The binder covered a patch of loops and adjoining helices on the phosphatase-like domain-containing beta-lactamase hydrolase-like protein from Rhodobacterales. On this surface, nonpolar side chains lie among glutamates, basic residues and exposed backbone groups. All structures and outcomes described here were predicted, and none rests on a binding measurement.

Target sequence: MENVVEIDSNHSIARFAPDEAALRQAAEKGFRSVVNFRTAEEKQEVAPDEERRIAEDAGLTYLHHPVSPEALDDALVDDFRRSLDDLPQPVLLHCASGKRAGAMTLMALAAEKGLDGDAVIDMGRENGLDLSQEQIGQFVKAYADRKSGA

Starting minibinder, 69 residues: SIEELIVEAAENGDYKKVVSLLFSYVEANPGKSSDEAMEELQKAAESVEDPEKRERLQKLIFLFFAFML

Co-folded model of the target and the binder:
Amino acid sequence: MENVVEIDSNHSIARFAPDEAALRQAAEKGFRSVVNFRTAEEKQEVAPDEERRIAEDAGLTYLHHPVSPEALDDALVDDFRRSLDDLPQPVLLHCASGKRAGAMTLMALAAEKGLDGDAVIDMGRENGLDLSQEQIGQFVKAYADRKSGA
Amino acid sequence: SIEELIVEAAENGDYKKVVSLLFSYVEANPGKSSDEAMEELQKAAESVEDPEKRERLQKLIFLFFAFML
């Protein structure tokens, strides 16, 4: 699939919001789960409830975990981590452009692996997701530092 | 204007509405870069008199352009 970043063998980030054809292609490519971080209030061609129906019809497990700036905190990330742990892998994660998906996934991996903020940013860069120049990267670093005790 | 509605929502503490209006602002201004949009919205945010609400609005504008699009 084009415009998809594989962070590791189990987690891939789409840099776009998938339509029905893209969701069916994800299932054909061997993905088992899709995570959607878009809010229901965003203007979008496929709303989260419809995306769930399409994904489940394609045999994918579907998680809707909306991320919005007024609600972003450690608890939102930690709730995502718990849900992610129950999803069959490999997982395709998306939002509108991939920025929320990349950040949320890196934070989950950092907490799992005990990485501090510098280490998680380096891991992202080495695997095709460079947040070092992105403003959301500062939130990612701070979260990882808090969870690792740094 | 949408800028005025954003300021009003922030003054009312309705930050979910602020984010909704930020999406409307971007949709209404398709030729405007993210940098131009952020500069104009941060200038509008200066009209919020309560310093805590002003800072909260400025942070929301920043985060919105950082990762919601």

The starting design, the first lead, faced the target with helices 2 and 4. Residues below belong to the binder unless assigned to the target.

## Design 1: Position 15

Tyr15Phe, in helix 2, was predicted to impair binding. Either ring only grazed target Glu70, so the contacts did not explain the cost of removing the hydroxyl.

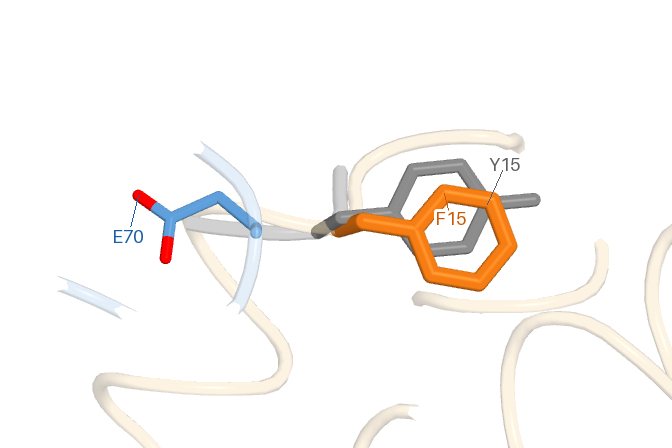
Tyr15Phe beside target Glu70, with the old side chain gray, the new one orange and the target blue. Only one of the repeated predictions is pictured each time, with dashes for its possible hydrogen bonds; a bond that most other predictions lack is treated as absent in the text.

## Design 2: Position 49

Glu49Lys left predicted binding essentially unchanged and was not kept. Neither side chain made lasting target contact from this loop, which probably explains why the charge reversal mattered little.

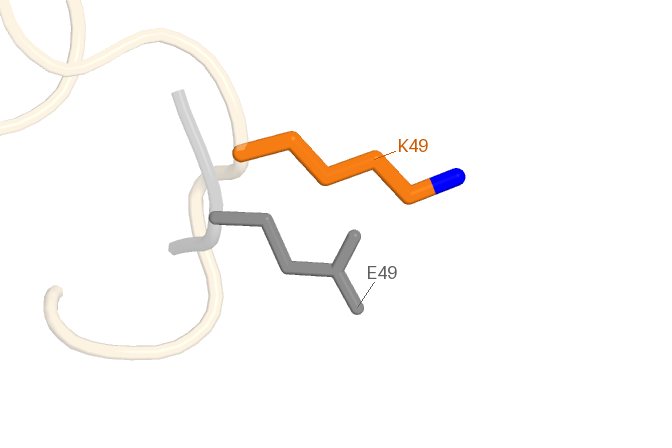
Glu49Lys, with no target residue near enough to draw.

## Design 3: Position 60

Leu60Trp, in helix 4, was predicted to destabilize the complex severely. Leucine had rested against target Pro69 and Glu70, whereas the variant could not be placed reliably. The indole was probably too bulky for this site.

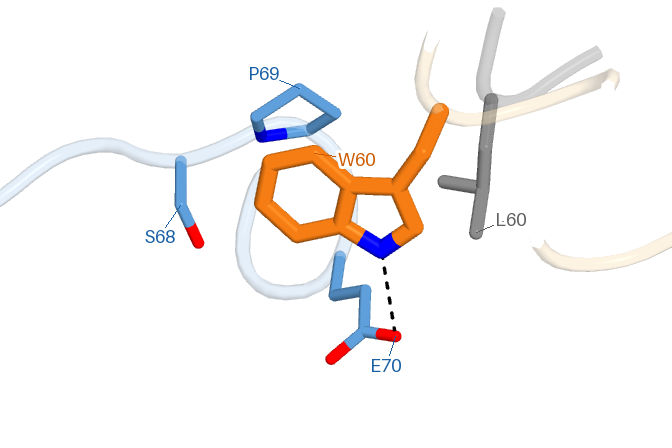
Leu60Trp with target Ser68, Pro69 and Glu70.

## Design 4: Positions 64 and 67

Phe64His + Phe67Tyr gave a far poorer predicted binder. In helix 4, Phe64 had brushed target Pro69, while Phe67 lay against target Pro69, Leu72, Arg100 and Ile136. The variant had no dependable binding mode. Both mutations added polar groups, which may have been costly to bury.

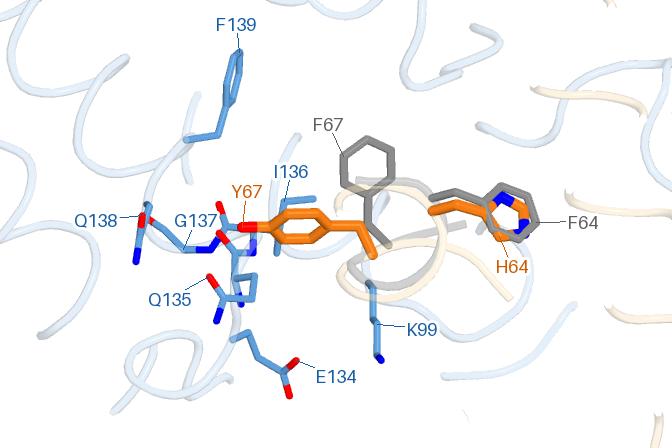
Phe64His + Phe67Tyr laid onto the earlier pose, with target Lys99 and Glu134 through Phe139.

## Design 5: Positions 62 and 63

With Phe62Leu + Leu63Val, the modelled interface deteriorated. Leu62 scarcely reached target Gln135, against which the phenylalanine had packed. Val63 still met target Pro69, but Phe67 lost target Pro69 and Leu72. Shrinking these helix 4 side chains apparently loosened neighbouring packing too.

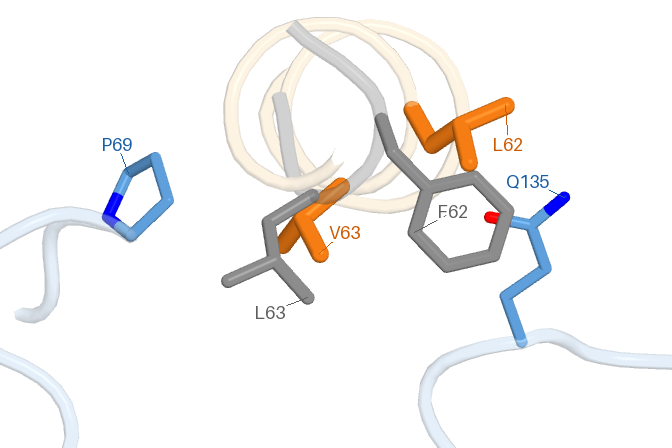
Phe62Leu + Leu63Val with target Pro69 and Gln135.

## Design 6: Positions 23 and 56

Phe23Arg + Arg56Tyr was expected to be a weaker binder. In helix 2, position 23 exchanged packing against target Glu42 for contact with target Glu41 and a hydrogen bond to its backbone. Position 56, in helix 4, remained marginal. Met68 gained contact with target Glu42 but lost its hydrogen bond to target Arg100, and Phe67 lost target Leu72. The losses may have outweighed the gains.

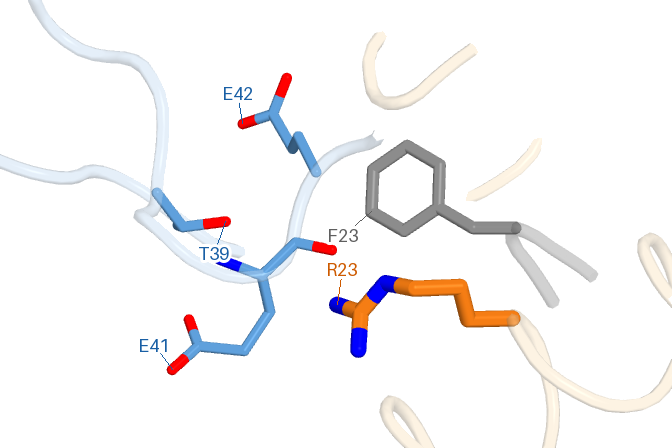
Phe23Arg with target Thr39, Glu41 and Glu42.

## Design 7: Positions 16 and 60

Lys16Glu + Leu60Asp was predicted to impair binding greatly. Lys16, in helix 2, had formed a salt bridge with target Glu41, and Leu60 had covered target Pro69 and Glu70. No reliable arrangement emerged for the variant, plausibly because both new carboxylates would face glutamates.

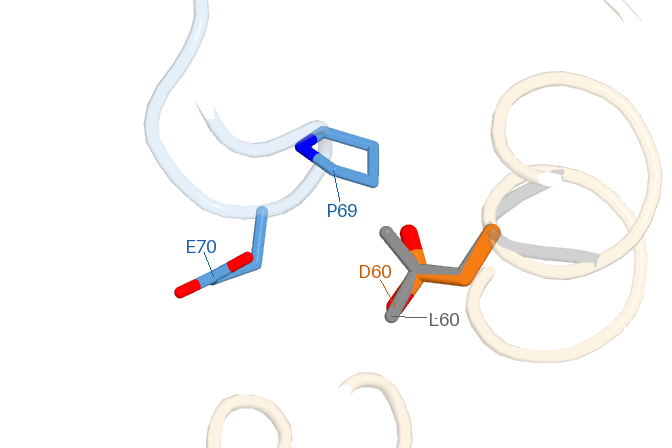
Leu60Asp laid onto the earlier pose, with target Pro69 and Glu70.

## Design 8: Positions 15 and 66

Tyr15Phe + Ala66Glu was predicted to stabilize the complex and became the current lead. Position 15 still only grazed target Glu70. In helix 4, Ala66 had hardly reached target Lys99 and Gln135. Glu66 packed against target Glu134 and Gln135, hydrogen-bonded to the target backbone at Gln135 and Ile136, and bonded through its own backbone to target Lys99. Phe67 traded target Pro69 and Leu72 for target Val67 and Ala103.

Because Tyr15Phe alone had been unfavorable, Glu66 probably supplied the gain. Backbone NH groups are good partners for a carboxylate, apparently good enough here to offset the like charge of target Glu134.

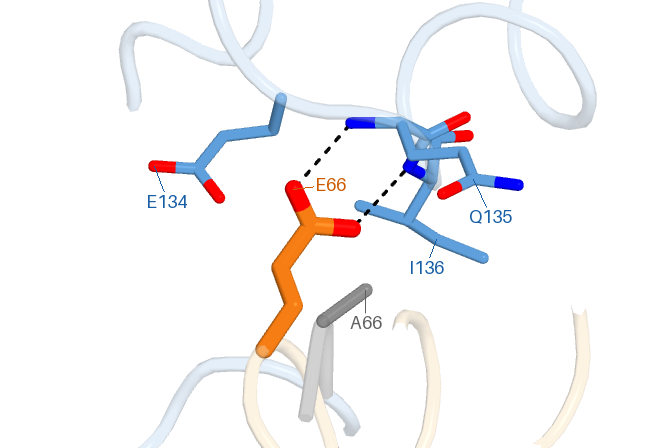
Ala66Glu with target Glu134, Gln135 and Ile136.

## Design 9: Positions 68 and 69

The modelled interface improved with Met68Gln + Leu69Gln, and both C-terminal mutations were carried forward. Met68 had engaged target Ser68, Pro69 and Arg100, whereas Gln68 had no steady partner. Gln69 kept the bond from its backbone to target Ser97 and added a hydrogen bond to target Lys99. Phe23 gained target Glu41, Lys59 and Leu63 gained target Gln135, and Phe67 lost target Lys99 and Ala103. A polar tail may suit this charged region, although neither mutation was tested alone.

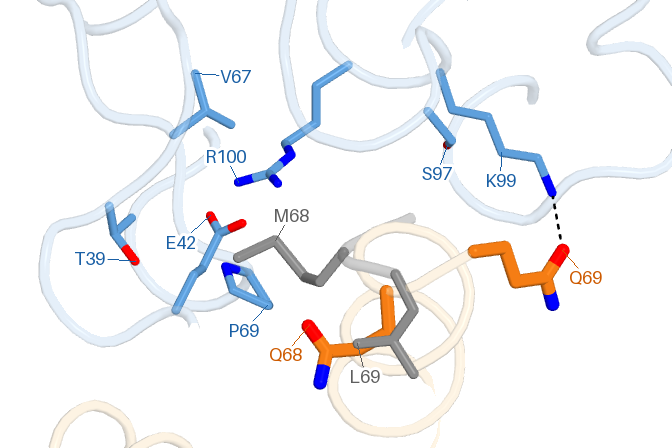
Met68Gln + Leu69Gln with target residues including Pro69, Ser97, Lys99 and Arg100.

## Design 10: Positions 60 and 63

Leu60Phe + Leu63Ala was expected to be a much weaker binder than the current lead. Together the leucines had covered target Pro69, Glu70, Gln135 and Ile136, and without them the binder's placement became uncertain. Crowding at position 60, a cavity at 63, or both could have been responsible.

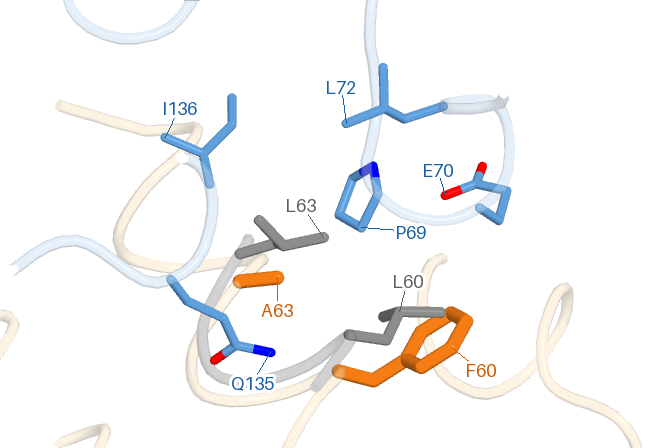
Leu60Phe + Leu63Ala with target Pro69, Glu70, Leu72, Gln135 and Ile136.

## Design 11: Position 60

Leu60Ile gave a better predicted binder, which became the current lead. Isoleucine met target Pro69 and Glu70 just as leucine had, while Lys59 lost contact with target Gln135. The different branching may have fitted more snugly, but the contacts did not reveal the reason.

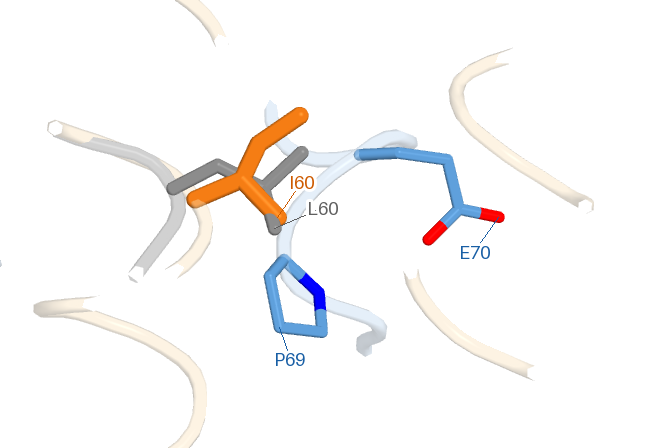
Leu60Ile with target Pro69 and Glu70.

## Design 12: Positions 3 and 62

Glu3Lys + Phe62Leu made little difference to predicted binding and was set aside. Position 3, in helix 1, had no steady target contact in either form, and Leu62 preserved the packing against target Gln135. This hinted that Leu63Val had caused the loss in design 5, although the backgrounds differed.

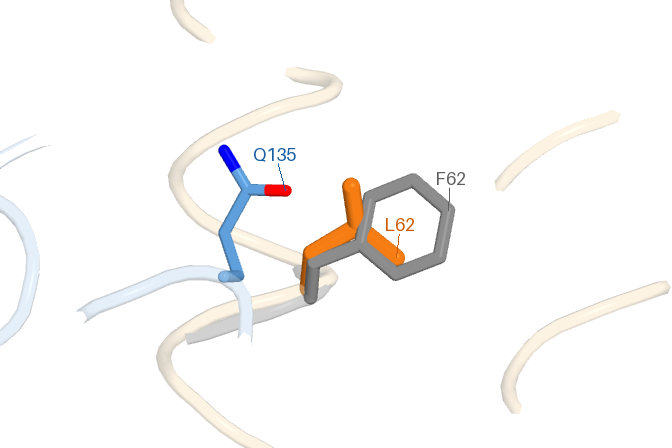
Phe62Leu with target Gln135.

## Design 13: Positions 66 and 67

With Glu66Phe + Phe67Leu, the modelled interface deteriorated sharply. Glu66 had bonded to the target backbone, and Phe67 had nestled among target Val67, Ser68, Pro69, Arg100 and Ile136. The variant found no convincing pose, perhaps because a phenyl ring cannot replace those hydrogen bonds and leucine fills less space.

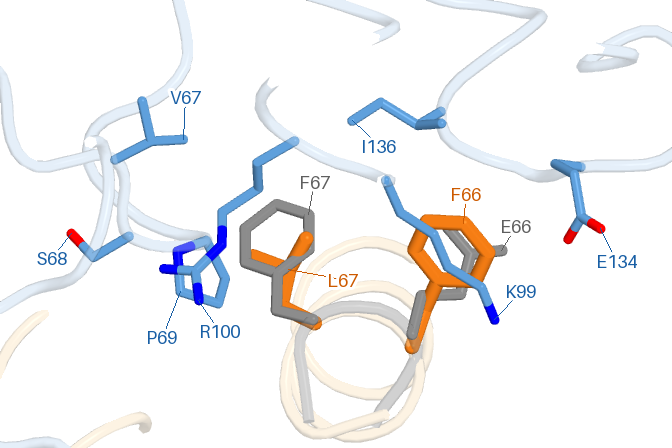
Glu66Phe + Phe67Leu with target residues including Pro69, Arg100, Glu134 and Ile136.

## Design 14: Position 23

Predicted binding held steady with Phe23Tyr, so the current lead stayed. Both rings lay against target Glu41 and Glu42, suggesting that the hydroxyl was accommodated but added nothing useful.

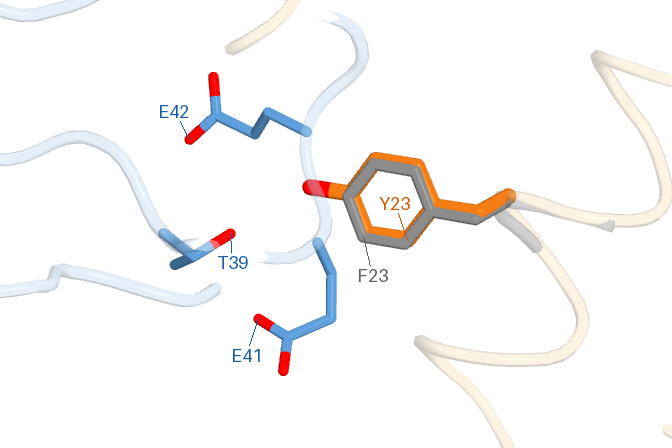
Phe23Tyr with target Thr39, Glu41 and Glu42.

## Design 15: Position 67

Phe67Gln was predicted to destabilize the complex greatly. The ring had bridged the target's Val67 to Pro69 segment, Arg100 and Ile136, and with glutamine no trustworthy pose remained. This single mutation suggested that a flexible amide could not replace the broad nonpolar surface.

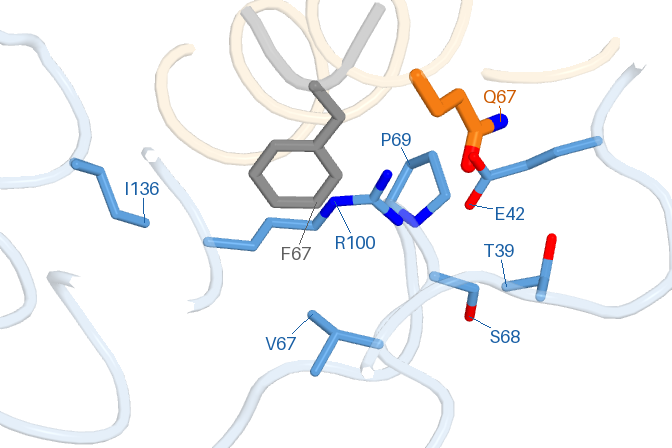
Phe67Gln with target residues including Val67, Ser68, Pro69, Arg100 and Ile136.

## Design 16: Positions 56 and 66

Arg56Tyr + Glu66Arg was a far poorer predicted binder. In the current lead, Arg56 hydrogen-bonded to the backbone of target Glu70, but tyrosine only skimmed that region. Arg66 bonded through its backbone to target Lys99 and lost the glutamate's bonds to target Gln135 and Ile136. Val19 and Phe64 also left target Pro69. New hydrogen bonds from Gln68 to target Glu42 and Val67 apparently could not compensate.

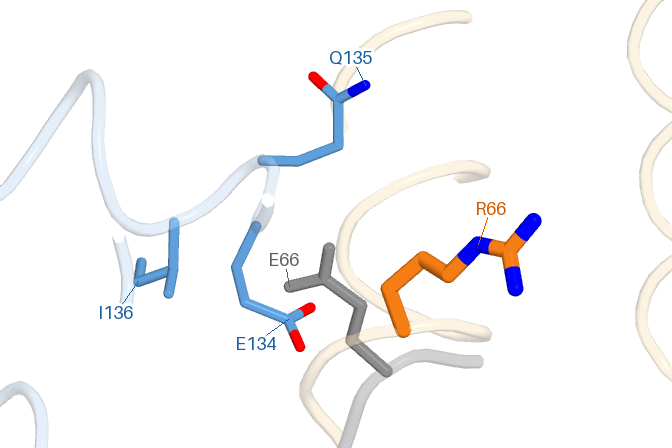
Glu66Arg with target Glu134, Gln135 and Ile136.

## Design 17: Positions 15 and 23

Phe15Arg + Phe23Tyr was predicted to impair binding. Arg15 lay against target Glu70, which Phe15 had only grazed, and Lys16 joined it, but Arg56 lost its hydrogen bond there. Tyr23 kept target Glu41 and lost target Glu42. Since Phe23Tyr alone had been neutral, Arg15 was the likelier cause, perhaps by crowding positive charges together.

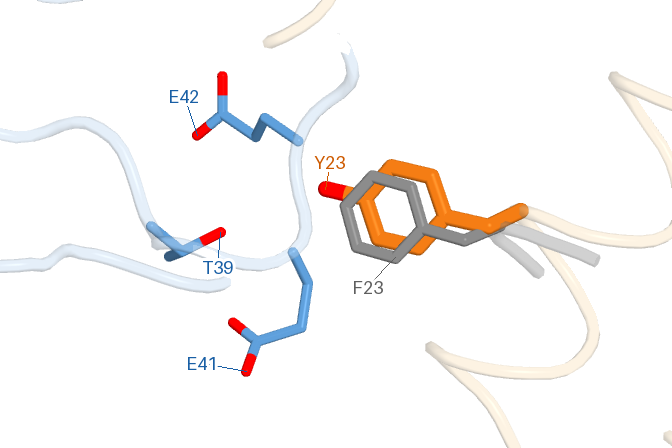
Phe23Tyr with target Thr39, Glu41 and Glu42.

## Design 18: Position 60

Ile60Val was expected to bind about as well as the current lead and was not adopted. Valine retained the contacts with target Pro69 and Glu70, so a smaller beta-branched side chain seemed sufficient.

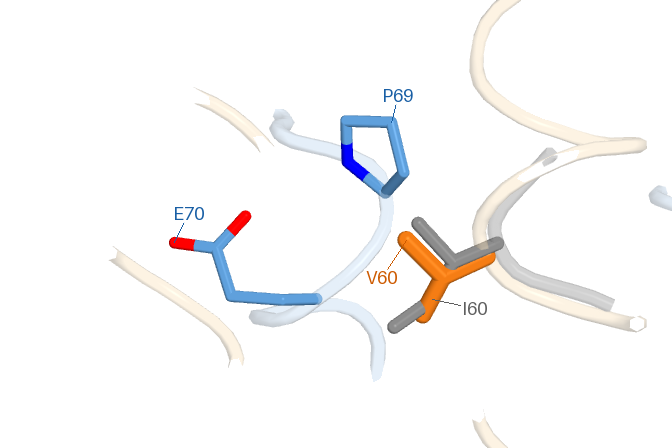
Ile60Val with target Pro69 and Glu70.

## What the predictions favored

Design 11 was the best overall and a far better predicted binder than the start, with a confidently modelled interface. It carried Tyr15Phe + Leu60Ile + Ala66Glu + Met68Gln + Leu69Gln.

Final sequence: SIEELIVEAAENGDFKKVVSLLFSYVEANPGKSSDEAMEELQKAAESVEDPEKRERLQKIIFLFFEFQQ

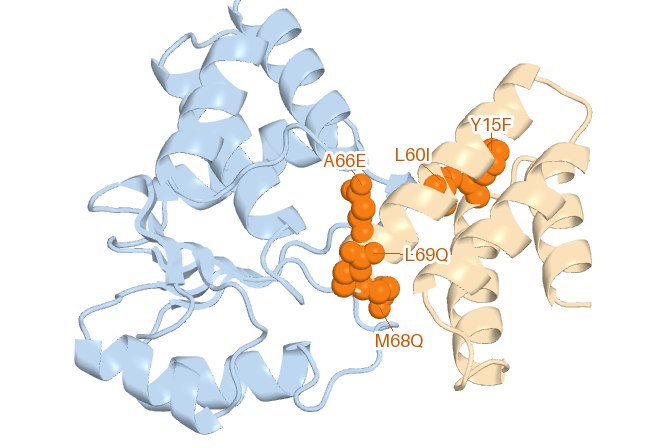
The final complex, with the target pale blue, the binder pale orange and the mutated side chains as orange spheres.

The predictions favored nonpolar packing around target Pro69, supplied by Val19, Ile60, Leu63, Phe64 and Phe67. Position 60 did best with isoleucine or valine, and every design that replaced Leu63 or Phe67 fared worse. Around this core, the models favored glutamate at 66 to bond with the target backbone at Gln135 and Ile136, along with the paired terminal glutamines. The best design also kept Arg56 bonded to the backbone of target Glu70 and an aromatic ring at 23 against target Glu41 and Glu42.

The predictions argued most directly against tryptophan at 60 and glutamine at 67. Combined mutations also cautioned against phenylalanine at 60, acidic residues at 16 and 60, smaller side chains at 63, and arginine at 15 or 66.